Biochemist: The surface this minibinder is modelled to cover is a patch of helices and loops on a bacterial sequence annotated as pancreas/duodenum homeobox protein 1.

The target reads: MKSDQFSDIFSPKAMDELLPPGLADRFFDALYGDAREGAWDVTMRYAGSGEGRLLFEFQLHQRPGKCLACNLTYGLPDVFSRHPVINVKGLVKKIDEMLAGRANCGQWQVGRTRELSRELHVIPLAIAING

The 64-residue starting binder reads: GERMLSREEFERRMERMPPRARELLERLFRLYLEKGYSEEEARENLRGIYRYFRDHVIERLERQ

In silico complex, binder last:
């Protein structure tokens, strides 16, 4: 990840505090009634800024013995943007607070799933900023 | 094109769901309300989730 003016704010540690490791279990319990049915764990990472936007990634990490491709991750952006467990609106509000007036968050968009490998799919989150 | 689900259409879709899938979607509906969403907003958001449930979740729940 290339460093930019926001990288110190949105460090990997700060992202883990924002999106804690247990979130996937809560998501799958809500979705299937059993967290063990879930095929992935999720982490959030800052991916840089440009063109008036902050870019983040939801990184879906395949769990041992599971199959990401079999779990239709291409349908997840619509689910993530709406799901109360993921709570993207709340994440964007917290990100705005972390900026502490250096910029202000506006509209956000959850993008299409990108398959980086068999074990890693990424769902991008773009947040418009001004300031 | 997509349109808003009426209350009646939402309830009809819920009735057609397997009981366990319906229970999970009803829990999600209540969670939206707890988070301050209106019933209409909750139904509209669940509309996007219905497709995922239908296409990928219901068959998995039936195997349990």
């Amino acid at each position: 990840m290339k460093s930019d003016q926001f990288s110190d704010i949105f460090s990997p540690k700060a992202m883990d505090e924002l999106l804690p490791p247990g979130l996937a279990d809560r998501f799958f319990d809500a979705l299937y009634g059993d967290a063990r049915e879930g095929a992935w764990d999720v982490t959030m990472r800052y991916a840089g800024s440009g063109e008036g936007r902050l870019l983040f990634e939801f990184q879906l990490h395949q769990r041992p013995g599971k199959c990401l491709a079999c779990n239709l991750t291409y349908g997840l952006p619509d689910v993530f943007s709406r799901h109360p467990v993921i709570n993207v609106k709340g994440l964007v509000k917290k990100i705005d607070e972390m900026l502490a007036g250096r910029a202000n968050c506006g509209q956000w968009q959850v993008g299409r799933t990108r398959e980086l490998s068999r074990e890693l799919h990424v769902i991008p989150l773009a947040i418009a900023i001004n300031g | 094109g997509e349109r808003m689900l009426s209350r009646e259409e939402f309830e009809r879709r819920m009735e057609r769901m397997p009981p366990r899938a319906r229970e999970l979607l009803e829990r999600l509906f209540r969670l939206y309300l707890e988070k301050g969403y209106s019933e209409e907003e909750a139904r509209e958001n669940l509309r996007g989730i219905y497709r995922y449930f239908r296409d990928h979740v219901i068959e998995r729940l039936e195997r349990q």

Structural biologist: Nothing here is measured; both structures and outcomes are computed predictions. Each mutant is built on the best design so far and compared with it. Mutations are always in the binder, and I'll say when a residue is the target's.

Biochemist: How does L28→E/Y32→S, in helix 2, fare against the target?

Structural biologist: The starting binder has no reliable placement on the target, so its residues have no known partners. The mutant is predicted to fare about equally. Its placement is also uncertain, and we keep the starting design.

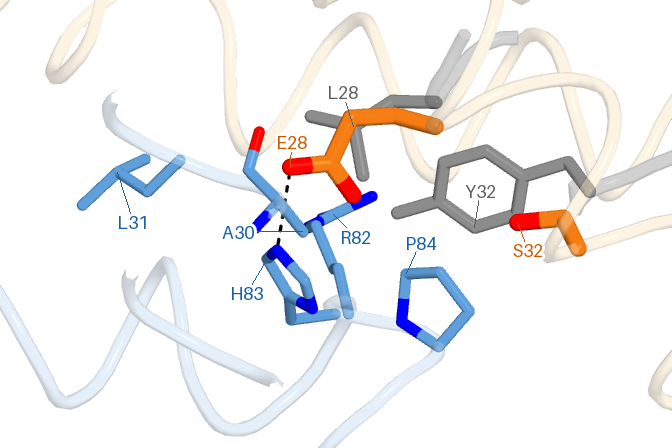
L28→E/Y32→S is shown with old side chains in gray, new ones in orange, and target A30, L31, R82, H83 and P84 in blue. Here and below, any dashes link polar atoms that lie close in one sampled model; the text goes by what most predictions agree on, which may be fewer bonds.

Biochemist: What happens to binding with I49→S/R60→Y, in helix 3?

Structural biologist: Predicted binding gets weaker, and the binder still has no clear position. Losing a hydrophobic side chain or a positive charge might matter, but I can't separate the two.

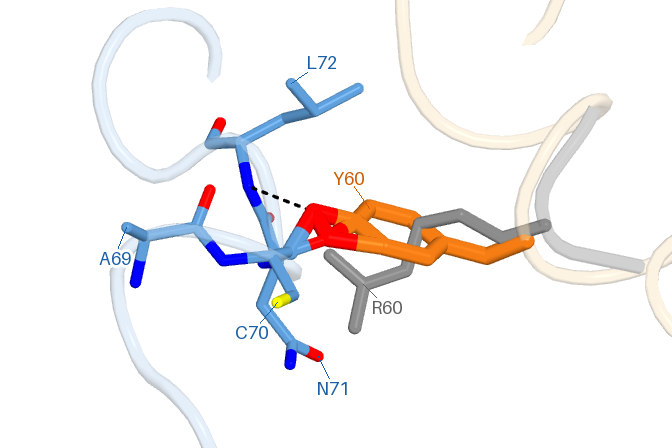
R60→Y is shown with target A69, C70, N71 and L72, with the old binder laid onto the new pose.

Biochemist: Is binding diminished by G48→A/H56→N, also in helix 3?

Structural biologist: No, it is predicted to be undiminished, though no better. Alanine generally suits a helix better than glycine, but this pair leaves the docking unresolved.

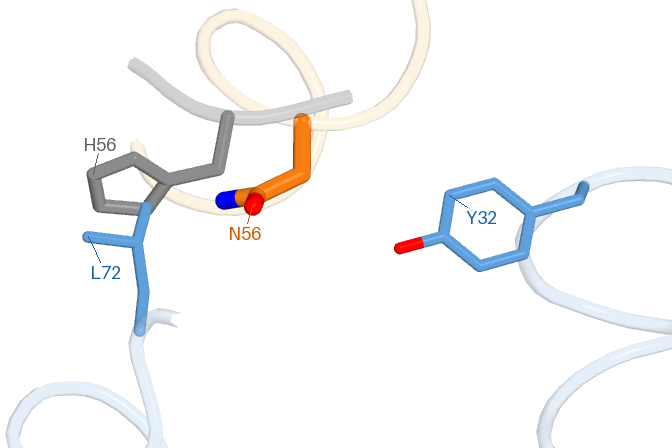
H56→N appears with target Y32 and L72.

Biochemist: What consequence does L31→M/K35→A have, back in helix 2?

Structural biologist: Essentially none; modelled binding is about unchanged. With a more flexible hydrophobic residue and a lysine removed, the binder still finds no definite site.

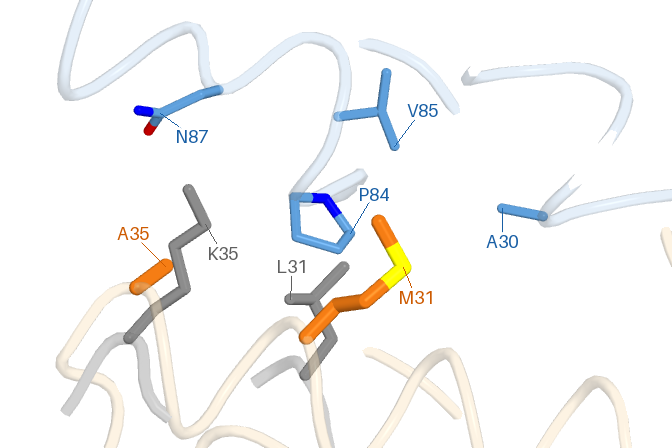
L31→M/K35→A is drawn with target A30, P84, V85 and N87.

Biochemist: Is R20→N/F53→A, spanning helices 2 and 3, tolerated without loss of affinity?

Structural biologist: No, predicted affinity drops. Removing an aromatic ring could cost packing, but there are no dependable contacts to support that or to rule out position 20.

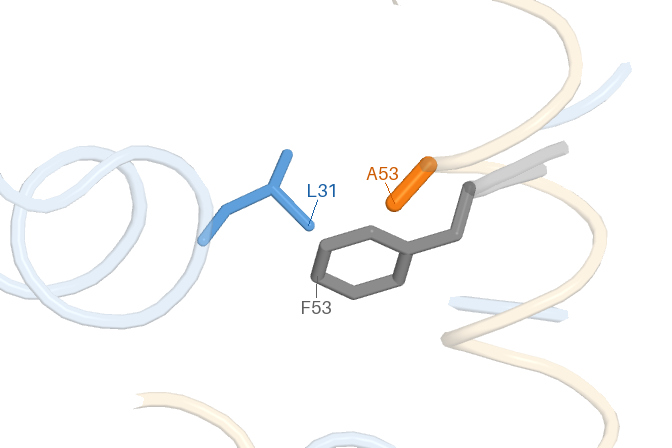
F53→A is shown with target L31.

Biochemist: How does L24→K/Y32→Q compare with the best design so far?

Structural biologist: It is predicted to fare worse. Both mutations make helix 2 more polar, perhaps removing useful hydrophobic surface, though the interface remains undefined.

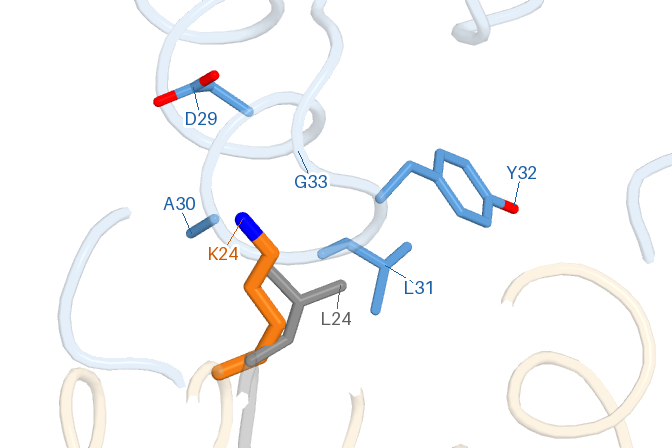
L24→K appears with target residues D29 through G33.

Biochemist: What happens if we go with N45→D/Y52→I, in helix 3?

Structural biologist: Nothing much; computed binding is roughly unchanged. Adding a negative charge and trading a ring for a branched side chain leaves the orientation in doubt.

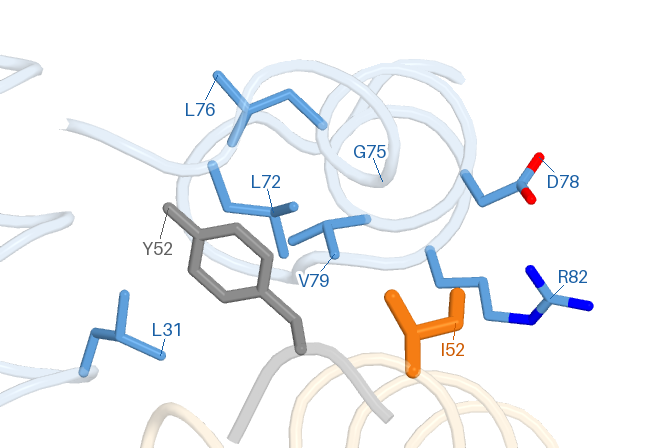
Y52→I is drawn with target residues including L31, G75, L76 and V79.

Biochemist: Is binding diminished in the Y32→E/H56→N mutant?

Structural biologist: Yes, in the prediction. H56→N was in a neutral pair earlier, which casts some suspicion on the glutamate, but neither mutation appears alone and no contacts settle it.

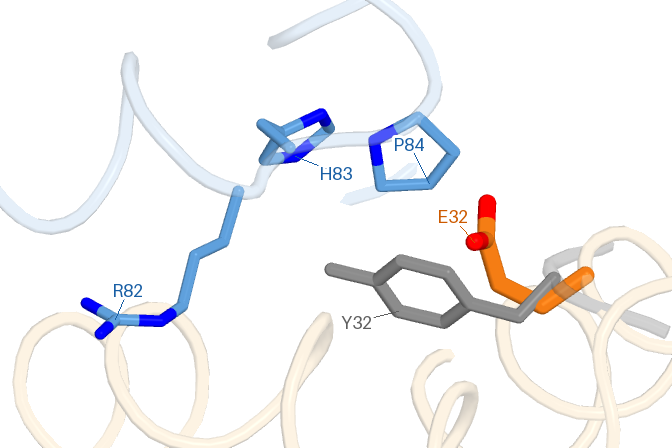
Y32→E is shown with target R82, H83 and P84.

Biochemist: What is the consequence of R27→L/L28→E, neighbours in helix 2?

Structural biologist: Binding is expected to become weaker. Together they make that stretch more negative, but without a trustworthy complex the cause stays open.

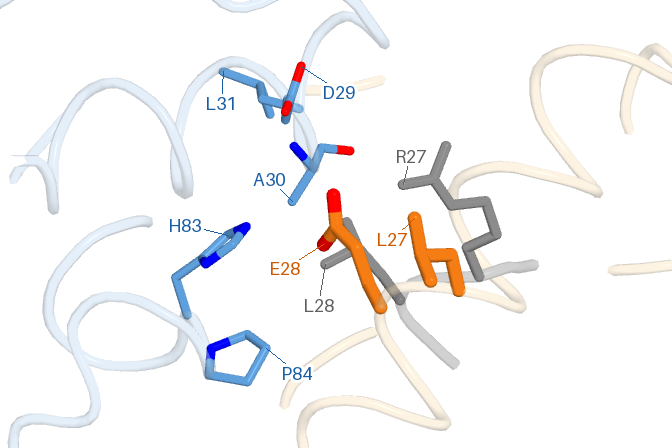
R27→L/L28→E appears with target D29, A30, L31, H83 and P84.

Biochemist: Does helix 3 tolerate E44→R/I49→V?

Structural biologist: No, modelled affinity falls. One mutation reverses a charge and the other trims a hydrophobic side chain; the docking is too uncertain to blame either.

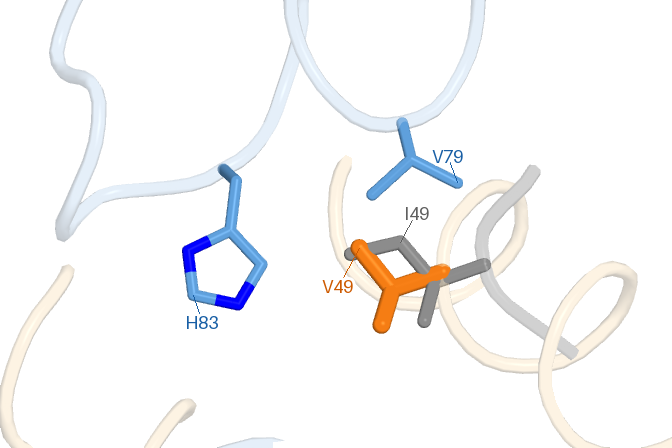
I49→V is drawn with target V79 and H83.

Biochemist: How does L24→V/R60→L fare?

Structural biologist: Worse, by prediction, again with no usable contacts. Valine's weaker preference for helices or the loss of arginine's charge might contribute. The starting sequence remains the best design so far.

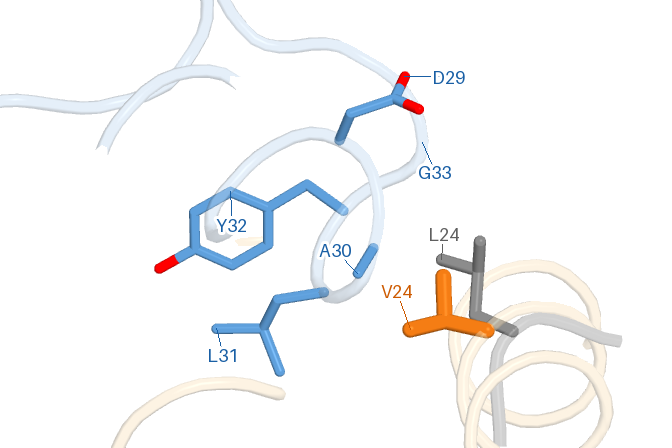
L24→V is shown with target residues D29 through G33.

Biochemist: What happens with L31→M/F53→Y?

Structural biologist: The old leucine and phenylalanine have no assignable partners. Predicted binding improves greatly, and we carry both mutations forward.

The binder now takes a definite position. Its M31 rests against target P84 and V85. Its Y53 lies against target L31 and hydrogen-bonds to the backbone of target A30 and L31. Tyrosine adds a hydroxyl to phenylalanine's ring, and that may fix the orientation. Still, I can't divide the credit, since L31→M previously came with another mutation too.

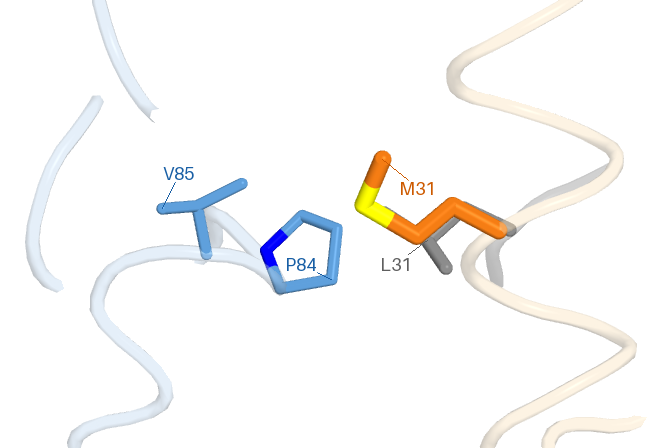
L31→M appears with target P84 and V85.

Biochemist: On that background, is binding diminished by L24→A/R60→Y?

Structural biologist: Binder L24 and R60 both touch target Y32. R60 also forms a salt bridge with target E37, and hydrogen bonds to that residue's backbone and to target N71. Yes, predicted binding is diminished, so we keep neither mutation.

A24 only grazes target A30. Y60 leans on target Y32 and E37 without the polar links. Elsewhere, binder I49 loses contact with target H83, and binder Y53 loses its hydrogen bonds to the target backbone. That suggests the disturbance spreads across the interface.

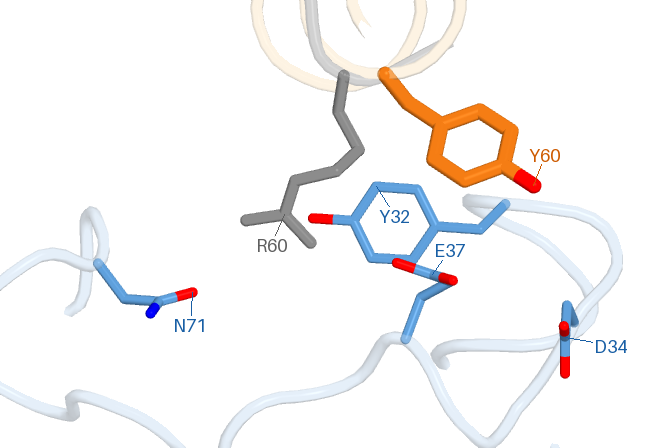
R60→Y is drawn with target Y32, D34, E37 and N71.

Biochemist: What consequence does R16→A/L28→T have?

Structural biologist: Binder R16, in helix 1, makes no lasting target contact, while L28 sits against target H83 and P84. Computed binding becomes much stronger, making this the best design so far.

A16 has no steady partner either, T28 keeps leucine's partners, and binder L24 gains contact with target G33. The smaller threonine might let helix 2 settle better, or alanine might stabilize helix 1, but the contacts hardly explain so large a gain.

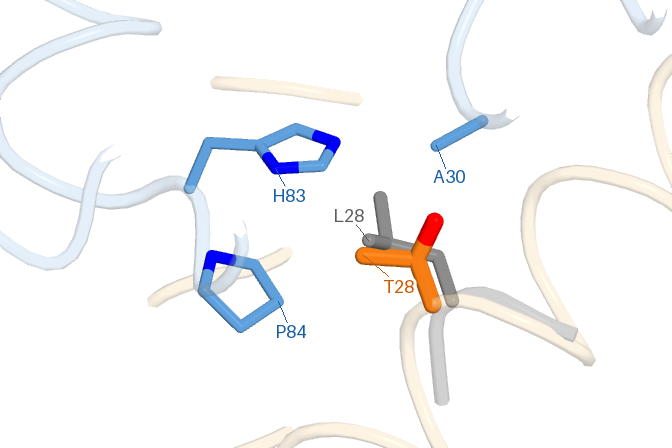
L28→T is shown with target A30, H83 and P84.

Biochemist: Is K35→A/Y53→F tolerated without loss of affinity?

Structural biologist: Binder K35 touches target P84, and Y53 hydrogen-bonds to the backbone of target A30 and L31. No, predicted affinity falls sharply, so lysine and tyrosine stay.

A35 no longer keeps contact with the target. F53 still meets target L31, but has no hydroxyl for the hydrogen bonds. That fits an anchoring role for tyrosine, although the lost lysine contact may share the blame.

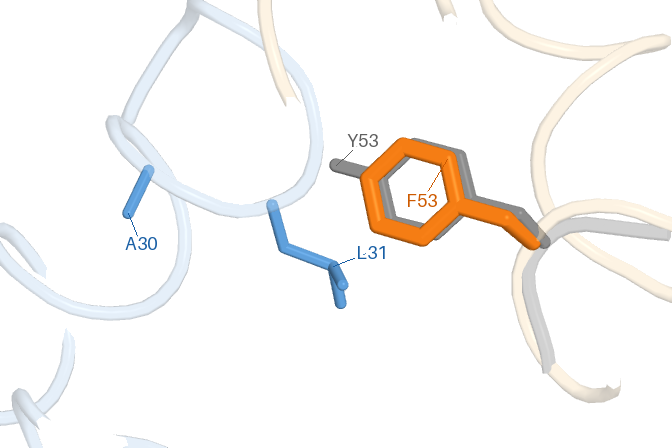
Y53→F appears with target A30 and L31.

Biochemist: How does Y32→L/R51→E fare?

Structural biologist: Binder Y32 lies against target R82 and P84, hydrogen-bonding to the backbone of the former. Binder R51 puts a positive charge near that same arginine. The mutant is predicted to fare better, and both mutations are kept.

L32 retains contact with target P84, while E51 has no steady target partner. Binder E44 now engages target R82 through a salt bridge and a hydrogen bond from its own backbone. Removing repulsion at position 51 may help that pairing form, although binder R47 now brings another positive charge close. The smaller leucine could contribute too.

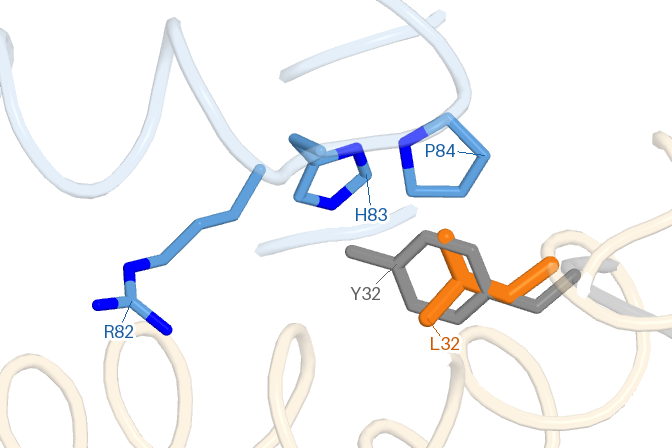
Y32→L is drawn with target R82, H83 and P84.

Biochemist: What happens to binding with L24→Y/H56→R?

Structural biologist: Binder L24 nestles against target Y32 and G33, and H56 against target L72. Predicted binding gets far weaker, and neither mutation is kept. The binder can no longer be placed reliably. A bulky ring might crowd the target at position 24, or arginine's charge might suit the target leucine poorly, but both are inferences.

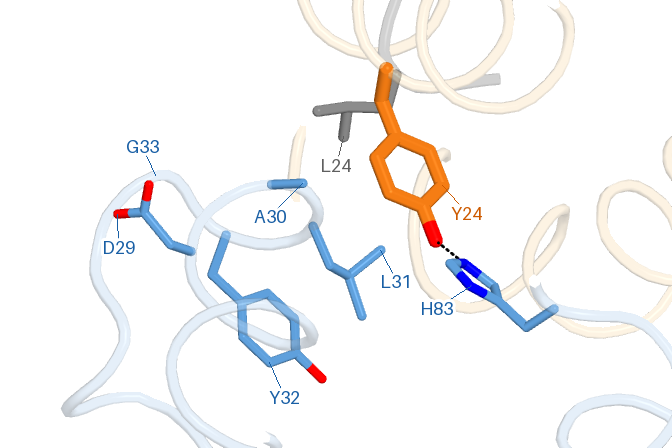
L24→Y is shown with target residues D29 through G33 and H83.

Biochemist: Which design comes out best overall?

Structural biologist: The one carrying R16→A/L28→T/L31→M/Y32→L/R51→E/F53→Y. It has a well-defined modelled interface and is predicted to bind far better than the starting design.

Its sequence is: GERMLSREEFERRMEAMPPRARELLERTFRMLLEKGYSEEEARENLRGIYEYYRDHVIERLERQ

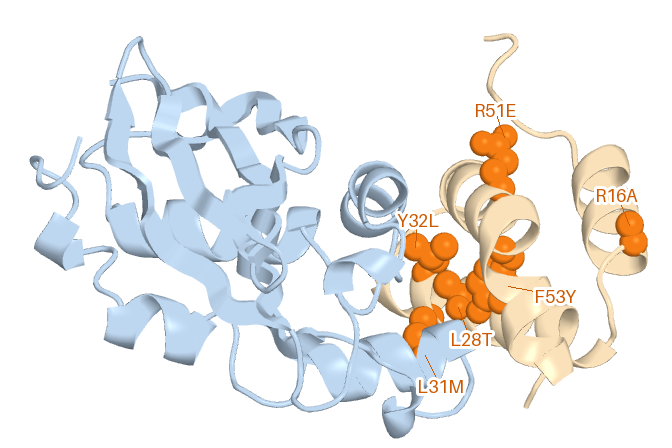
The whole final complex shows the target in pale blue, the binder in pale orange, and side chains that differ from the start as orange spheres.

Biochemist: So what does this target want from a binder?

Structural biologist: The predictions favor hydrophobic packing from helices 2 and 3, secured by polar links. On helix 2, they favor leucine at 24 against target Y32 and G33. Around target P84, they favor compact T28, hydrophobic M31 and L32, and the long side chain of K35.

On helix 3, they favor tyrosine at 53, whose hydroxyl reaches the backbone of target A30 and L31. They also favor complementary charges: arginine at 60 for target E37, and glutamate at 44 for target R82. The remaining packing comes from binder N45 and I49 by target R82, binder Y52 by target L31, G75, L76 and V79, binder H56 by target L72, and binder V57 and L61 by target Y32.

The predictions argue against replacing binder L24 or R60, shrinking I49, or removing the hydroxyl at 53. A positive charge at 51 may also be best avoided. Because every mutant pairs two mutations, each of these single-position preferences remains an inference.